Engineer: The target is a SecDF P1 head subdomain domain-containing protein from Myxococcia.

Target sequence: MSPRFRSFALRLVSTNPKAQRFSSWESGEIFPLSSRILLSGRHLREVRLLPDVRTGRPLIHLALRAGAKRRFALMTRRHKGRILAIVVGGKVVLAAPIYAQITSGILRIRLQKTQHIRRVYALITGR

Starting binder: MVEIEIPVYDKEKKRFVPAKIEMPEEQLEKLQEAQNNGDLDSRSSRSLRSATKKGDTVSVPTADGRYVRYRILA

The predicted pose of the binder on its target:
Amino acid sequence: MSPRFRSFALRLVSTNPKAQRFSSWESGEIFPLSSRILLSGRHLREVRLLPDVRTGRPLIHLALRAGAKRRFALMTRRHKGRILAIVVGGKVVLAAPIYAQITSGILRIRLQKTQHIRRVYALITGR
Amino acid sequence: MVEIEIPVYDKEKKRFVPAKIEMPEEQLEKLQEAQNNGDLDSRSSRSLRSATKKGDTVSVPTADGRYVRYRILA
């Protein structure tokens, strides 16, 4: 039986320059990422396409399961100042510094091109 | 004004390293609130590569989709 959500991994940008390198979906930027997958598709409770109220274009709304929400809050508190990366289909969709402990269990993915956001959504959901 | 550490890319070391910037407390609070609402801004990664040394400026995206520039102090 296939997992409900797939092709999704949350990793930190590594301080080791020899770490495995991943390219970005839209920019071609290259990130050395820690081999440790902190969260995967099994930690997602809900994945939805929603309209971005500012632009009208779709965004991906991710909600974490309760245990993963607690783990993510601890991780973001511990790793303030690091770069968090979301990897889908072997490419980076989001890389951003951590400024805060994140307690909401909510992540939103925005990409510049609608076809890219729809492809990323299809990869996560298996559709 | 508060001092925070942000990662910037060091081309010689080929890795991200901590750098220090100052920003108004209200600006940091807005960035933190946006992140806790799930809004991690992917535009940040490019700006983290453009400013690599003391004296350079780094662009930090704001919650409204614009950038504010800060000078790297250390």

Analyst: All structures and binding effects here are computed predictions, not experimental measurements.

Engineer: The first trial is N36F/S42L. Binder N36 hydrogen-bonds to target T103 and S104, and binder S42 lies against target L94. Should I prioritize this variant?

Analyst: No, predicted binding falls sharply. The model cannot place the binder reliably, so there are no new contacts to interpret. Both mutations trade a polar side chain for a larger, greasy one, and either could be responsible.

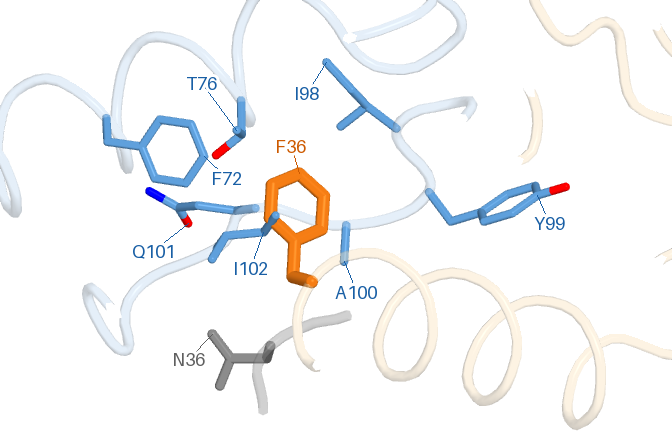
N36F, overlaid on the earlier pose near target Y99, A100 and I102, with the old side chain gray, the new one orange and target residues blue. In every panel, a dashed line is a polar contact in that particular model; the text counts only contacts that most of the models share.

Engineer: In the binder's second helix, R49 forms a salt bridge with target E29 and a hydrogen bond to the I30 backbone. Tell me plainly whether R49Y helps or harms.

Analyst: It helps predicted binding and becomes the parent. Tyrosine keeps the I30 bond and rests against target E29 and F31, so ring packing probably outweighs the lost salt bridge. Binder L40 also gains backbone hydrogen bonds with target R108 and R110.

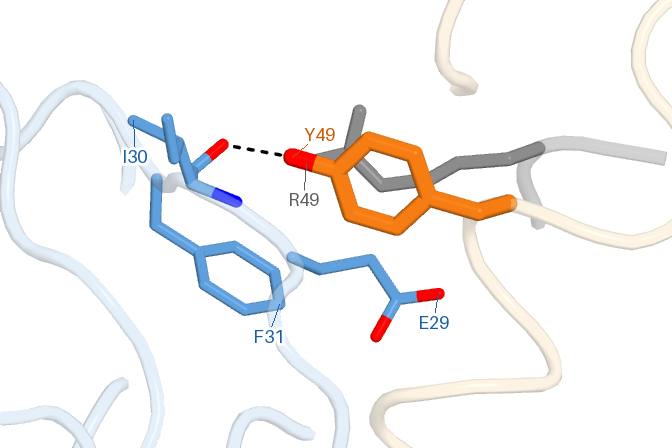
R49Y beside target E29, I30 and F31.

Engineer: Binder N36, in the first helix, still bonds to target T103 and S104. How does N36Q look?

Analyst: Unremarkable, with predicted binding unchanged. Glutamine keeps the backbone's bond to S104 and exchanges the T103 bond for contact with target A100, apparently an even trade. The parent keeps N36.

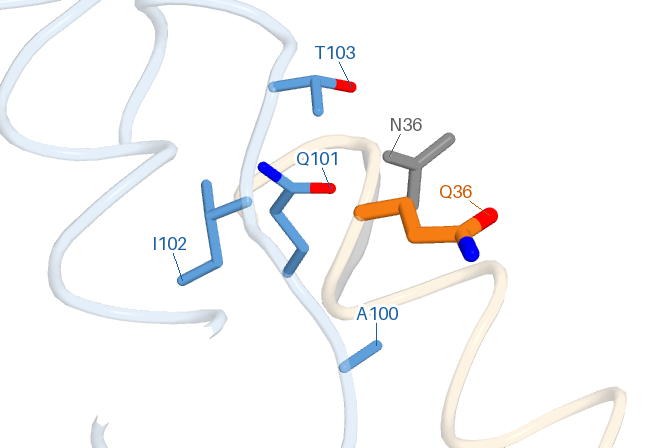
N36Q near target A100 and T103.

Engineer: Binder S44, in the second helix, bonds to the backbone of target A95 and touches A96. If I order S44M, should it bind better or worse than the parent?

Analyst: Better, by prediction, and it is carried forward. Methionine gives up the hydrogen bond but lies across target A96 and P97. A flexible, nonpolar side chain likely suits that hydrophobic stretch of strand.

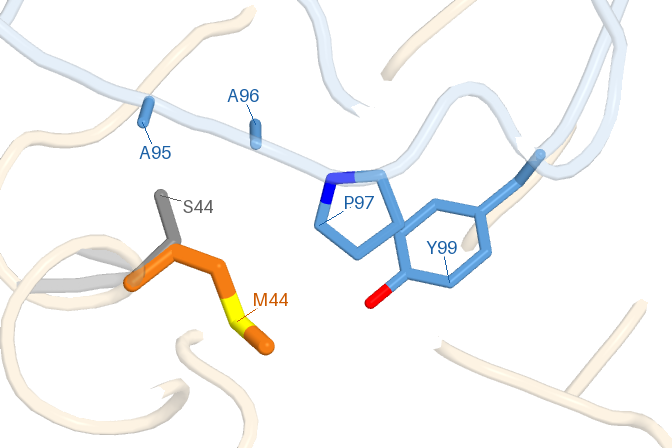
S44M beside target A95, A96 and P97.

Engineer: Binder I4, in the first strand, has packed against target Y99, and binder R46, in the second helix, contacts target E29. Should I prioritize I4Q/R46M?

Analyst: No, predicted binding drops steeply. Q4 only grazes target K80 and Y99, while M46 stays against E29 and adds a backbone hydrogen bond. Binder L40 loses its backbone pairing with the target. Losing a hydrophobic side chain near Y99 or a positive charge near E29 could matter, but this trial cannot separate them.

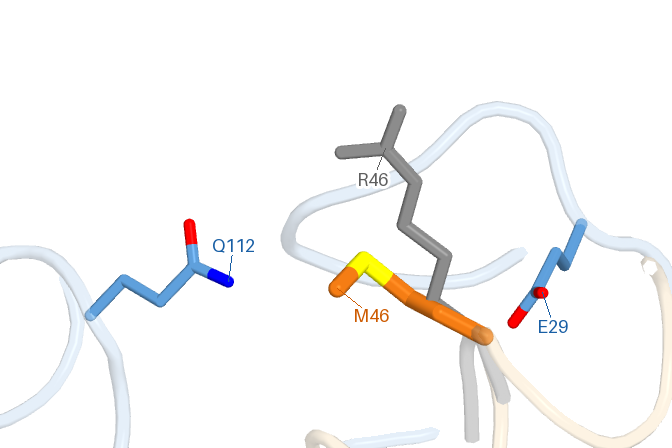
R46M near target E29 and Q112.

Engineer: Binder L48, also in the second helix, sits against target I83, A95 and P97. Does L48Y help or harm?

Analyst: It harms predicted binding badly. Tyrosine retains only P97, and binder D39 loses its salt bridge to target R108. I infer that this hydrophobic patch fits leucine but cannot accommodate a long ring with a polar tip.

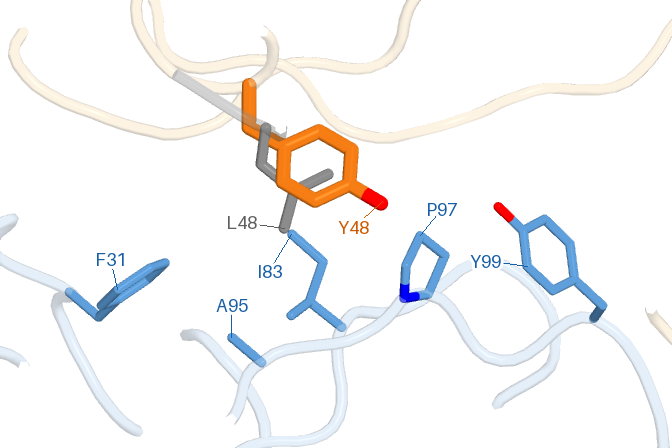
L48Y near target I83, A95 and P97.

Engineer: Binder S42 now bonds to target E26 and R110 and touches L111. Binder Y49 lies on target E29 and F31 and bonds to I30. How does S42L/Y49D look?

Analyst: Very poor, with a large predicted loss. L42 touches only target L94, D49 has no stable partner, and binder L40's backbone pairing disappears. Leucine lacks serine's hydroxyl, while aspartate removes the ring and may be repelled by E29. Either could contribute.

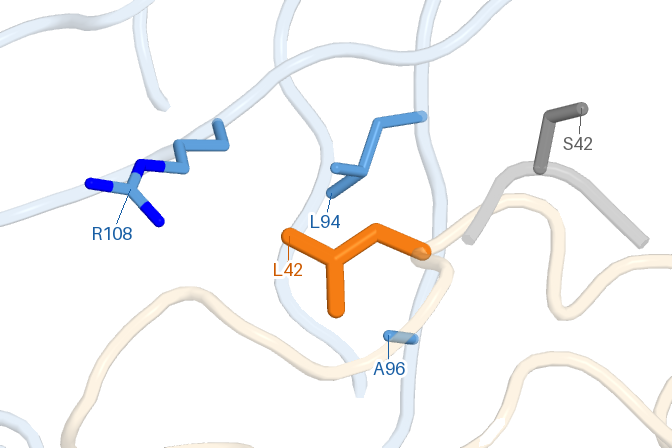
S42L near target L94, A96 and R108, with the old binder overlaid on the new pose.

Engineer: Binder D39, in the third strand, forms salt bridges with target R108 and R110, and Y49 has the contacts just described. Would D39F/Y49D bind better or worse than the parent?

Analyst: Worse, the model predicts, so the parent stays. F39 packs against both arginines, whereas D49 again finds no lasting contact. That makes Y49D a suspect, although the lost salt bridges could also count.

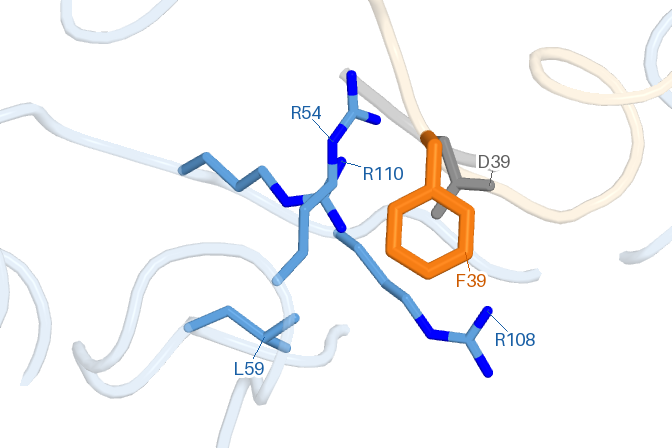
D39F beside target R108 and R110.

Engineer: Binder F16, in the second strand, nestles against target V13, F31, P32 and I83. Should F16W be a priority?

Analyst: No, predicted binding falls. Tryptophan touches the same residues, so the contacts don't explain the loss. The larger ring may simply fit less comfortably.

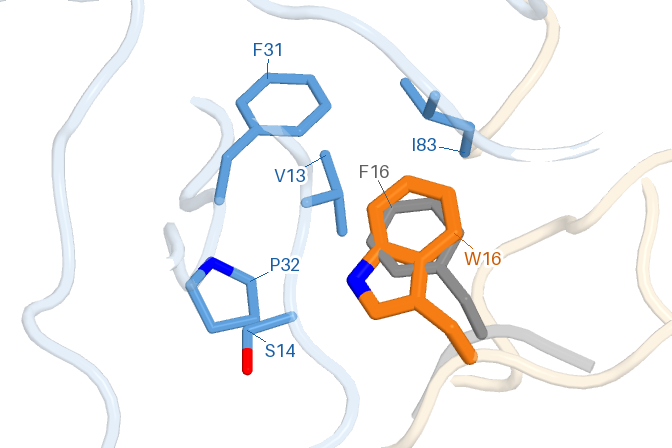
F16W among target V13, F31, P32 and I83.

Engineer: Binder R43, in the second helix, leans on target Q112. Plainly, does R43H help or harm?

Analyst: It harms binding in the prediction. Histidine contacts target P97 instead, and binder L40 loses its backbone bonds to R108 and R110. That suggests the binder shifts into a less favorable position.

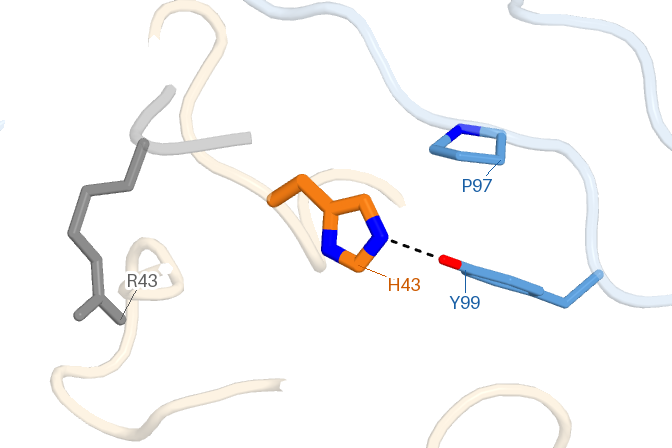
R43H near target P97 and Y99, with the old binder overlaid on the new pose.

Engineer: Binder L40, in the third strand, packs against target L94 while its backbone pairs with R108 and R110. How does L40K look?

Analyst: Very poor, as predicted binding deteriorates greatly. Lysine keeps only a backbone hydrogen bond to R110, and binder Q35 loses contacts with target I98 and A100. A charge is probably costly against this hydrophobic surface, especially near the target's arginines.

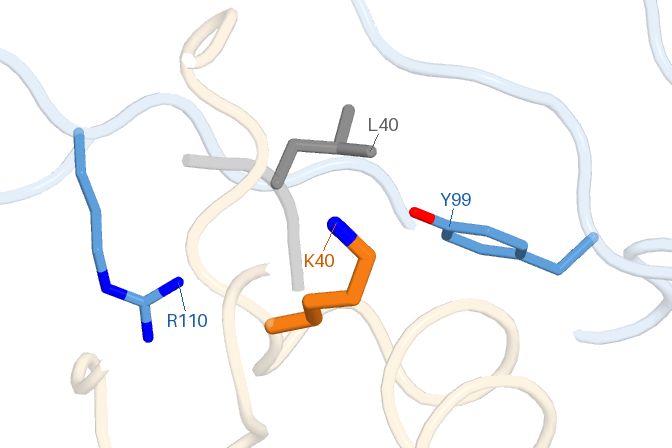
L40K near target Y99 and R110, with the old binder overlaid on the new pose.

Engineer: Binder N37, ending the first helix, bonds through its backbone to target R108, and D39 has its salt bridges with R108 and R110. I'm considering ordering N37Q/D39F. Better or worse than the parent?

Analyst: Better. Predicted binding improves, and both mutations enter the parent. Q37 keeps the backbone bond, F39 rests on both arginines, and binder D41 gains contact with R110. Aromatic rings can stack favorably against arginine, which may explain the gain, though neither mutation is tested alone. This also points to Y49D as the liability in D39F/Y49D.

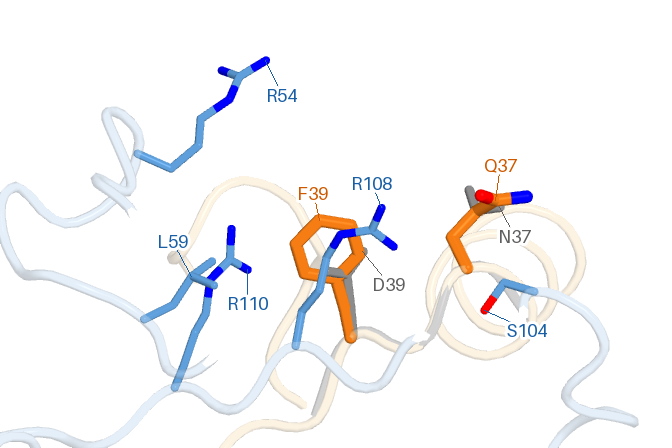
N37Q/D39F near target S104, R108 and R110.

Engineer: Binder R46 still contacts target E29. Should I prioritize R46K?

Analyst: There's no particular reason to, since predicted binding is unchanged. Lysine preserves the contact and the positive charge, which probably makes it an adequate substitute. The parent keeps R46.

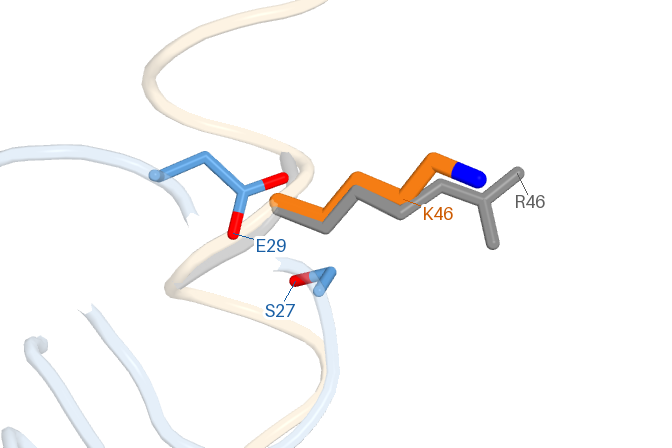
R46K near target S27 and E29.

Engineer: Binder Q37 bonds through its backbone to target R108. Does Q37E help or harm?

Analyst: Neither, really, in the prediction, so Q37 stays. Glutamate keeps that bond without forming a salt bridge. A contact made by the backbone plausibly depends little on the side chain's charge.

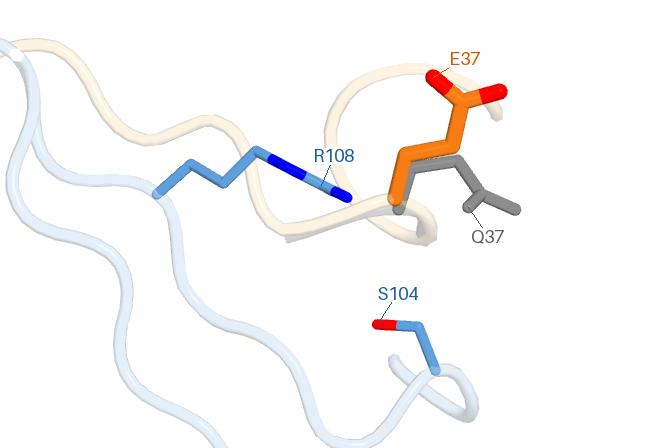
Q37E near target S104 and R108.

Engineer: Binder L40 still touches target L94 and pairs with R108 and R110. How does L40Y look?

Analyst: Unremarkable, with predicted binding about level, so L40 stays. Tyrosine preserves the pairing and the L94 contact and also reaches target L107. Binder Q35 loses contacts with I98 and A100, perhaps offsetting that. The site appears to tolerate bulk much better than lysine's charge.

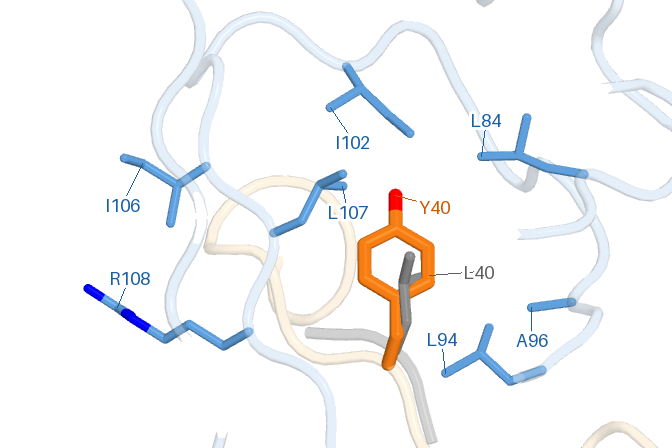
L40Y near target L94, L107 and R108.

Engineer: Binder S59, in the fourth strand, has no steady contact with the target. Would S59P bind better or worse?

Analyst: Neither, it's predicted to be about the same and isn't kept. Proline makes no steady contact either, which probably explains the lack of effect.

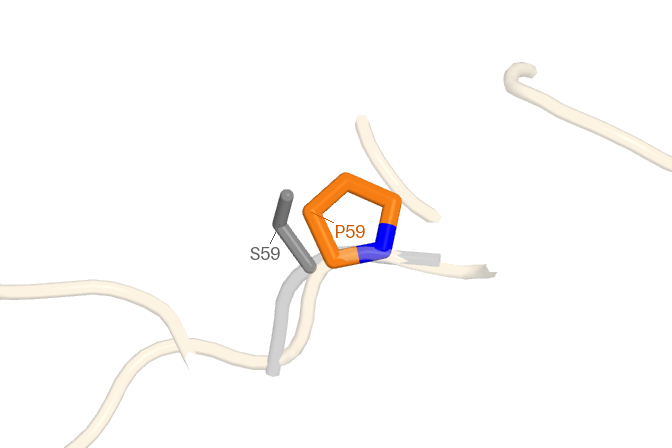
S59P, with no target residue close enough to be drawn.

Engineer: Which design comes out best overall?

Analyst: The one carrying N37Q/D39F/S44M/R49Y. It is predicted to bind far better than the start, with a confidently modelled interface.

Final binder: MVEIEIPVYDKEKKRFVPAKIEMPEEQLEKLQEAQNQGFLDSRMSRSLYSATKKGDTVSVPTADGRYVRYRILA

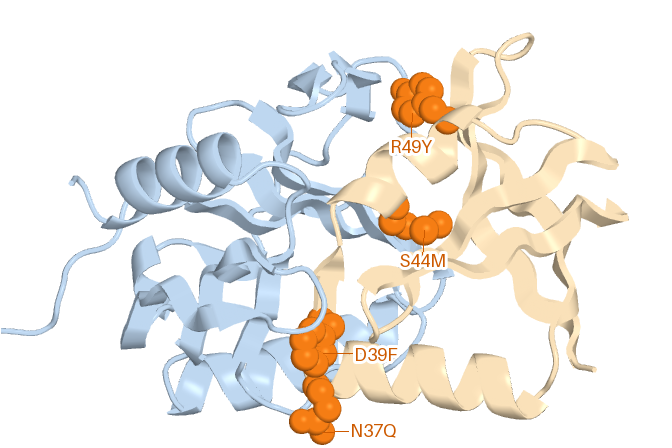
The final complex, with the target pale blue, the binder pale orange and side chains that differ from the start as orange spheres.

Engineer: So what does this target want from a binder?

Analyst: The predictions favor well-fitted nonpolar side chains on its hydrophobic surface: binder M44 over target A96 and P97, leucine at 48 against I83, A95 and P97, and phenylalanine at 16 against V13, F31 and I83. Binder position 49 does best with tyrosine beside target F31, and position 40 takes leucine or tyrosine against L94.

They also favor preserving the hydrogen bonds. Binder G38 and L40 pair with the target strand carrying R108 and R110, and several large losses coincide with L40 losing that pairing. Binder Q32, Q35 and N36 hold the target segment from P97 to S104, and binder S42 and S45 bond to R110 and A95, respectively. Binder F39 against the arginines is favored together with Q37, while position 46 accepts arginine or lysine.

In the binder, the predictions argue against lysine at 40, histidine at 43, tyrosine at 48 and tryptophan at 16. N36F, S42L, Y49D, I4Q and R46M also warrant caution, though each appears only alongside another mutation.